Interviewer: The target is aldoketomutase from a Rhodospirillaceae bacterium: MADGNGGMRIRHTMIRVSDLRRSIEFYTQLLGMDLMRTRENEARGERVAYVGYGNEYSNHALELVEMMVPPDEYVHGNTYGHVALLVPSVEEMSAELKKAGVEFVLEPHSPRPDNPNLIAFIRDPDGYEVELTERG

The starting nanobody, numbered sequentially along its chain, is: QVQLVESGGALVQPGGSLRLSCAASGFTVSTKSMRWYRQAPGKEREWVAGMILIGGYISYEDSVKGRFTISRDDARNTVYLQMNSLKPEDTAVYYCNVIIGENYWGQGTQVTVSS

In silico complex, binder last:
């Protein structure tokens, strides 16, 4: 069960951001993530931050990449969905995020009539959707 | 000019208790998630405890759960780490941390648990 996959796991999910400092503030301050590490890749023209919960060696990270020479615009298209975060209380956390001015795509609600657990969808600073989920 | 100054580190016997303080300046501790890390000789710095801004949720690394308590005094702009039932493996330099676009660290305070 816990390691029936030989220790394989998803390590990082990467998204490009227009302002690395702003994105770090959003994920660490408003969503409670740790800033696991940062790096620059001069050969690829990238500034990179890894954010997530706890220590990187055992936990998934969102890899935030800012291009040193940004394009005129980032085009998200219609294929990217979202990452989902497990939080202690969707309702309580959503109330705090609203006070902080975070945009909601979908307010807290039950995804099905018989599911007591709530979900919500918010937008990060670049418009990426983030799902908040809870385990009752 | 974000600054964090840790204090309270000492030599204590196994089973002892110690309270660390992190005096902050250049920002208000109640407006940021605050964390404690530690670094043992020859090891990587590791996360120990966190107090996240949203919801005031508190979390601990497994090896310190039930023994360590993070807290905050807003009037003094100070974060604390109460450490009870100390073990030799808790020996490390302890660092207070805040993230404001990047990581900020204090100079650290040495905790040594030894008989």
């Amino acid at each position: 069960m816990a390691d029936g996959n030989g220790g394989m796991r998803i390590r990082h999910t990467m998204i490009r951001v227009s302002d690395l400092r702003r994105s770090i503030e959003f994920y660490t301050q408003l969503l409670g993530m740790d800033l696991m590490r940062t790096r620059e890749n001069e050969a690829r023209g990238e500034r990179v931050a890894y954010v997530g919960y706890g220590n990187e060696y055992s936990n998934h990270a969102l890899e935030l990449v800012e291009m040193m020479v940004p394009p005129d615009e980032y085009v998200h298209g219609n294929t990217y969905g979202h990452v989902a975060l497990l939080v202690p209380s969707v309702e309580e956390m959503s109330a705090e995020l609203k006070k902080a001015g975070v945009e909601f795509v979908l307010e807290p609600h039950s995804p099905r009539p018989d599911n007591p657990n709530l979900i919500a969808f918010i937008r990060d600073p670049d418009g990426y959707e983030v799902e908040l989920t809870e385990r009752g | 000019q974000v600054q964090l100054v840790e204090s309270g580190g000492a030599l204590v016997q196994p089973g002892g208790s110690l309270r660390l303080s992190c005096a902050a300046s250049g920002f208000t501790v109640s407006t940021k998630s605050m964390r404690w890390y530690r670094q043992a000789p020859g090891k990587e710095r590791e996360w120990v405890a966190g107090m996240i801004l949203i919801g005031g949720y508190i979390s601990y690394e497994d090896s310190v759960k039930g023994r360590f308590t993070i807290s905050r005094d807003d009037a003094r702009n100070t974060v604390y780490l109460q450490m009870n039932s100390l073990k030799p493996e808790d020996t490390a330099v302890y660092y207070c941390n805040v993230i404001i676009g990047e990581n900020y660290w204090g100079q650290g305070t040495q905790v040594t648990v030894s008989s």

All structures and binding effects here, however plausible, are computed rather than measured.

What does the binder substitution K32L do?

Designer: Lys32, in CDR1, only grazes the target's Glu25 and Gln29. With leucine, predicted binding is improved, and this becomes the best design so far. Leu32 rests against Gln29, probably a snugger fit, although binder Arg35 loses a hydrogen bond to the backbone of target Gly32.

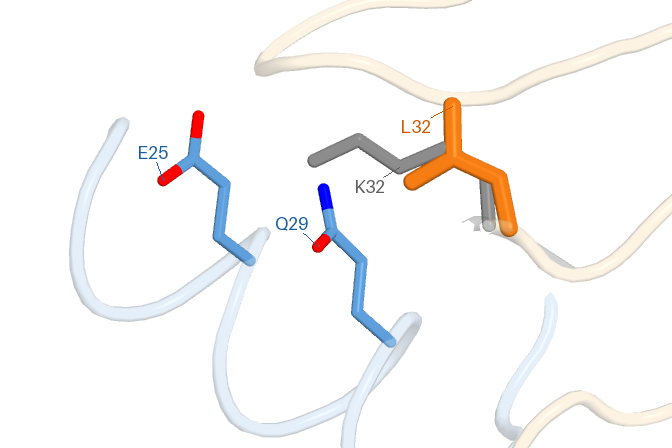
K32L beside target Glu25 and Gln29, with the old side chain gray, the new one orange and target residues blue. Each close-up shows one of several predicted models, with close polar atoms joined by dashes; a bond that most other predictions lack is treated as absent in the text.

Interviewer: What about adding I54N, Y57K and G101W?

Designer: In CDR2, Ile54 contacts target Leu30, Met93 and Glu96, while Tyr57 lies against target Pro88 and hydrogen-bonds to Glu92. Gly101, in CDR3, skims target Arg21, Ile24 and Glu25. The variant underperforms badly in silico, with no reliable binding arrangement. Lost nonpolar contact or crowding by tryptophan could be responsible.

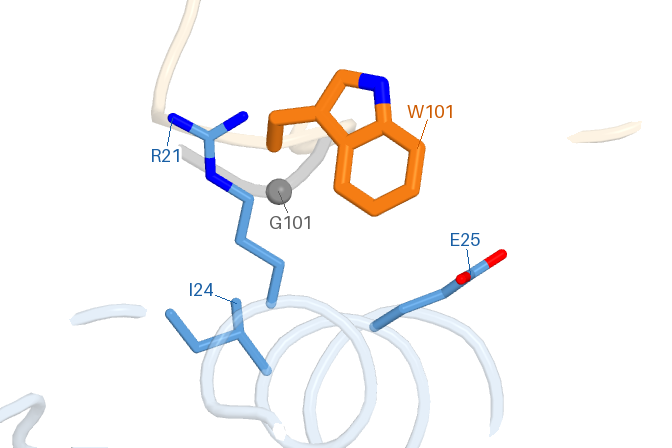
G101W with target Arg21, Ile24 and Glu25.

Interviewer: And Y57K with G101R?

Designer: These again replace the tyrosine at target Pro88 and Glu92 and the glycine near target Arg21. The variant is predicted to bind much more weakly, and its placement is uncertain. Losing the ring may hurt, as may bringing a positive charge near Arg21.

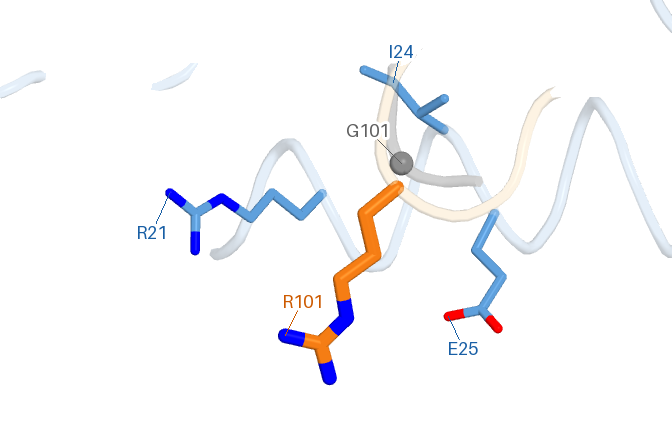
G101R with target Arg21, Ile24 and Glu25.

Interviewer: How do I52S, G55N and E102V fare?

Designer: Binder Ile52 sits against target Gly32. Gly55 just reaches target Glu96, and Glu102 brushes target Arg21 and Leu35. Predicted binding is greatly reduced. No dependable complex emerges, so contacts cannot show which substitution matters.

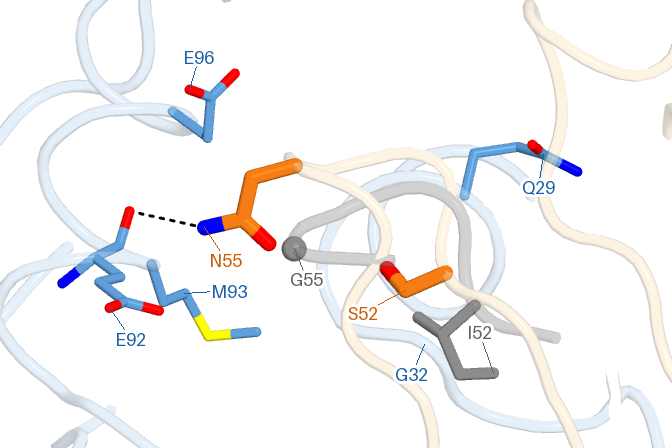
G55N and I52S with target Gln29, Gly32, Glu92, Met93 and Glu96.

Interviewer: What happens with I100Y alone?

Designer: Binder Ile100 hydrogen-bonds through its backbone to target Arg21. This variant is expected to be a far weaker binder, and it has no well-defined position on the target. Tyrosine could make the same backbone bond, so its bulk may instead disturb the CDR3 loop.

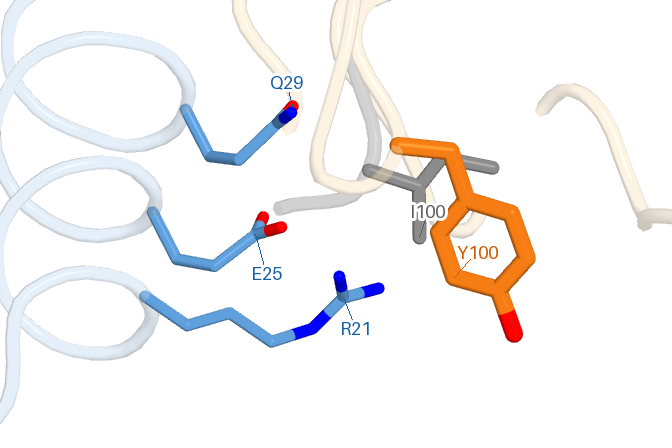
I100Y with target Arg21, Glu25 and Gln29.

Interviewer: What about S33G, I52M and Y57W?

Designer: Ser33 lightly touches target Thr28 and Gln29, Ile52 meets target Gly32, and Tyr57 engages target Pro88 and Glu92. The combination outperforms the best design so far in silico, and all three substitutions carry forward.

Gly33 makes a backbone hydrogen bond to Gln29, and Met52 stays against Gly32. Trp57 lacks tyrosine's hydrogen bond but spreads over target Pro88, Glu92 and Met93. Binder Arg35 loses its packing against target Asp34, as does Ile54 against Met93. The broader ring plausibly helps, though its share cannot be separated here.

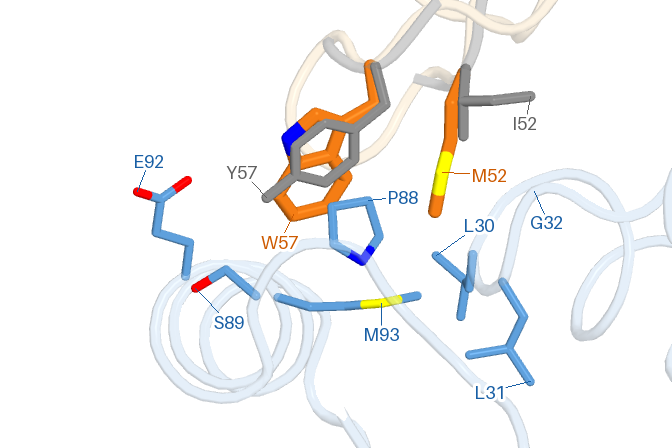
Y57W and I52M with target residues including Gly32, Pro88, Glu92 and Met93.

Interviewer: What does W57H do to that design?

Designer: It replaces the ring covering target Pro88, Glu92 and Met93, and predicted binding is reduced. His57 keeps only Pro88, suggesting that a smaller, more polar ring covers too little of this patch.

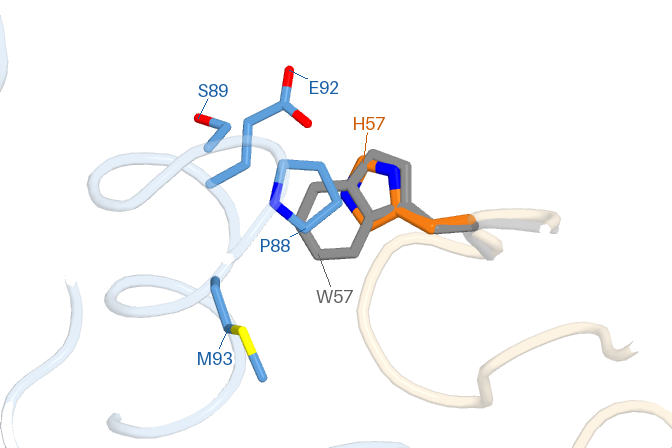
W57H with target Pro88, Ser89, Glu92 and Met93.

Interviewer: And R35K, L53T and W57F together?

Designer: Binder Arg35 forms a salt bridge with target Asp34 and a hydrogen bond to the neighboring Met33 backbone. Leu53 grazes target Gln29, and Trp57 covers the same patch as before. The variant is predicted to bind far more weakly.

Lys35 retains both polar interactions and also presses against Asp34. Thr53 makes no lasting contact, and Phe57 touches target Pro88 and Met93 but not Glu92. The smaller ring may contribute, but these modest changes do not fully explain so large a drop.

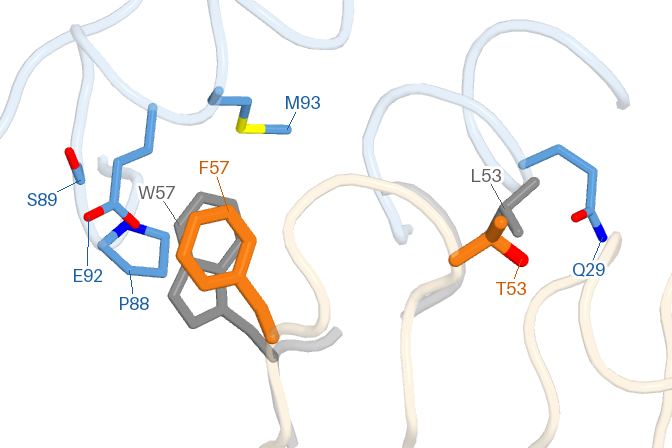
W57F and L53T with target Gln29, Pro88, Ser89, Glu92 and Met93.

Interviewer: How about L53K with I99V?

Designer: Leu53 has only its glancing contact with target Gln29. Ile99, in CDR3, lies against target Thr28, Asp34 and Leu35, with a backbone hydrogen bond to Gln29. This variant is predicted to bind more tightly and becomes the best design so far.

Lys53 skims target Gln29 and Leu30, while Val99 keeps only Thr28 and Leu35. Binder Arg35 regains its packing against Asp34, perhaps because valine leaves more room. However, binder Gly33 and Gly101 lose backbone hydrogen bonds to target Gln29 and Glu25, respectively, and Ile54 loses target Leu30. The contacts offer no clear explanation for the gain.

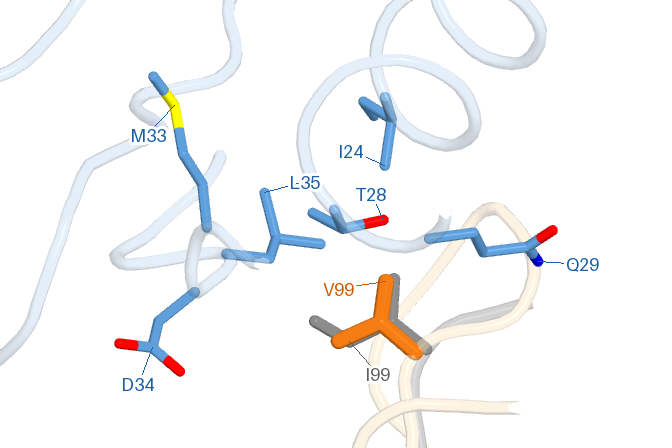
I99V with target residues including Thr28, Gln29, Asp34 and Leu35.

Interviewer: What does W57H do in this background?

Designer: Here Trp57 spans target Pro88, Ser89, Glu92 and Met93, and also hydrogen-bonds to Glu92. Histidine underperforms by a wide margin in silico. It keeps the hydrogen bond but rests only on Pro88. Binder Lys53 and Val99 gain interactions with target Gln29, and Ile54 regains target Leu30, yet these apparently cannot replace the broad ring.

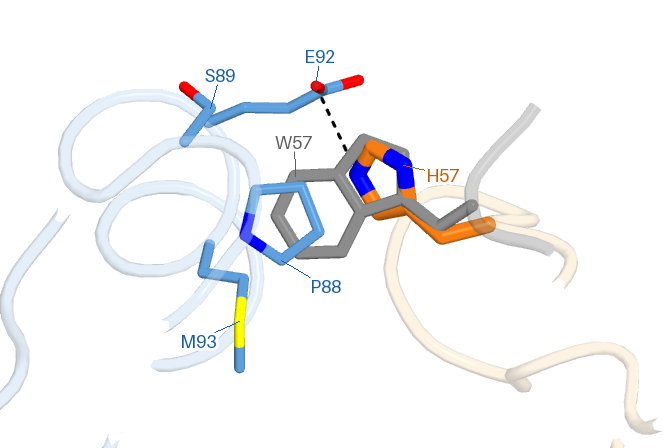
W57H with target Pro88, Ser89, Glu92 and Met93.

Interviewer: And W57L with G101K?

Designer: Trp57 holds that same patch, while Gly101 brushes target Arg21, Ile24, Glu25 and Gln29. Predicted binding is sharply reduced, and the binding geometry is unresolved. Leucine probably covers too little surface, although the lysine may also interfere.

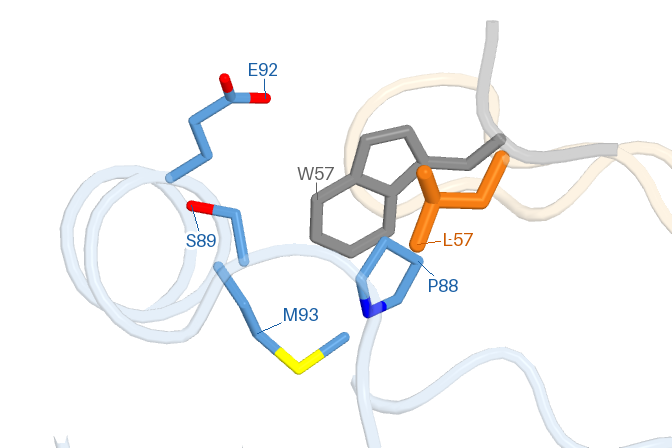
W57L, with the variant overlaid on the earlier design's pose, beside target Pro88, Ser89, Glu92 and Met93.

Interviewer: What about W57V by itself?

Designer: Valine takes the place of the ring spanning target Pro88, Ser89, Glu92 and Met93. The result is expected to be a much weaker binder. Val57 reaches only Pro88, although binder Val99 and Gly101 recover backbone hydrogen bonds to target Gln29 and Glu25. Being nonpolar seems insufficient here without enough reach.

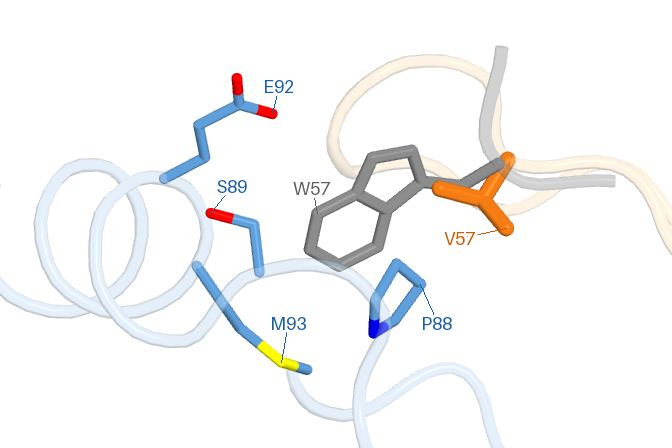
W57V with target Pro88, Ser89, Glu92 and Met93.

Interviewer: How do R35S and I54V fare?

Designer: Binder Arg35 engages target Asp34 and the Met33 backbone, and Ile54 leans on target Glu96. The pair underperforms severely in silico, with no trustworthy placement. Both side chains become shorter, so either could lose its partners.

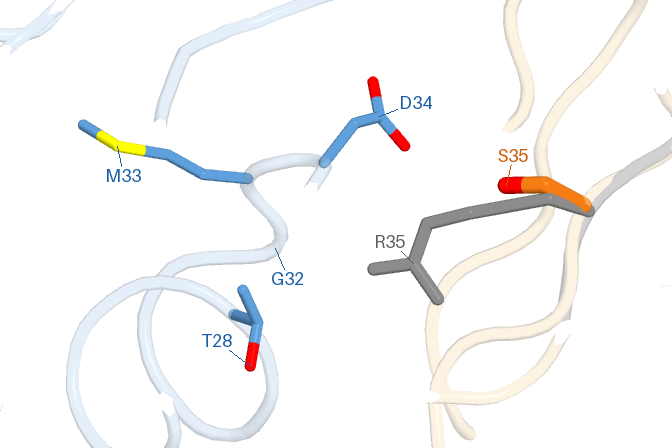
R35S, with the variant overlaid on the earlier design's pose, beside target Thr28, Gly32, Met33 and Asp34.

Interviewer: And R35S alone?

Designer: This isolates the arginine that pairs with target Asp34 and bonds to the Met33 backbone. Predicted binding is again greatly reduced, without a convincing complex, so this substitution is enough to do the damage. Short, uncharged serine cannot form the salt bridge and probably cannot reach that backbone.

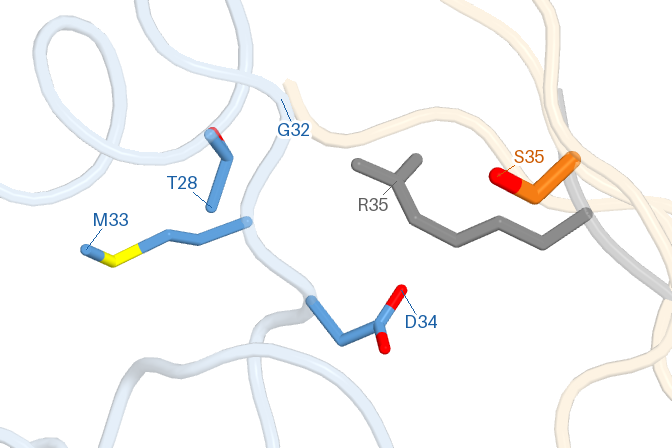
R35S with target Thr28, Gly32, Met33 and Asp34.

Interviewer: What happens with M52N and N103M?

Designer: Binder Met52 contacts target Gly32 and Met93. Asn103 sits against target Leu35 and hydrogen-bonds to its backbone. The variant is predicted to bind much more weakly, and its new contacts cannot be assigned. Asparagine may be too polar beside Met93, while methionine's side chain cannot replace Asn103's hydrogen-bonding amide.

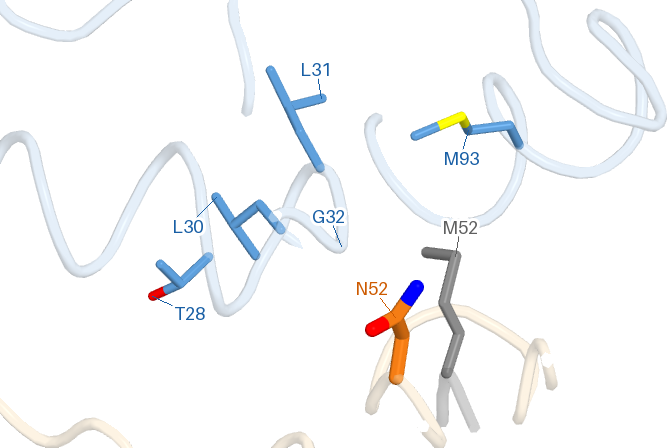
M52N with target Thr28, Leu30, Leu31, Gly32 and Met93.

Interviewer: Which design is best overall?

Designer: The one carrying K32L, S33G, I52M, L53K, Y57W and I99V, which is expected to be a far stronger binder than the starting nanobody. Its sequence is: QVQLVESGGALVQPGGSLRLSCAASGFTVSTLGMRWYRQAPGKEREWVAGMMKIGGWISYEDSVKGRFTISRDDARNTVYLQMNSLKPEDTAVYYCNVVIGENYWGQGTQVTVSS

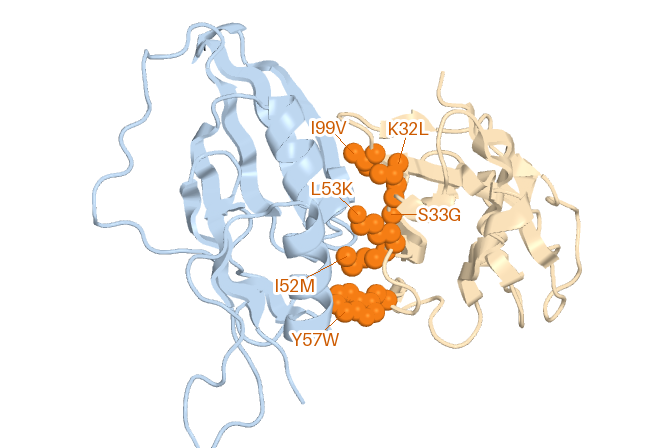
The whole final complex, with the target pale blue, the binder pale orange and side chains that differ from the start as orange spheres.

Interviewer: What does this target want from a binder?

Designer: The predictions most clearly favor two features. One is a broad aromatic side chain at binder position 57, with tryptophan covering target Pro88, Ser89, Glu92 and Met93. The other is a long, positive side chain at 35, with arginine reaching target Asp34 and the Met33 backbone.

Around these, the favored design sets nonpolar side chains against the target: Leu32 on Gln29, Met52 on Gly32 and Met93, Ile54 on Glu96, and Val99 on Thr28 and Leu35. Of these, only Leu32 is supported by a single substitution. Binder Ile100 and Asn103 add hydrogen bonds to target Arg21 and Leu35. In the unchanged framework, Glu46 bonds to the target's own Tyr57, and Trp47 meets target Gly54 and Asn55.

The predictions disfavor smaller side chains at binder position 57, serine at 35 and tyrosine at 100. Small polar residues at 52 and large ones at 101 also look risky, though they appear only alongside other substitutions.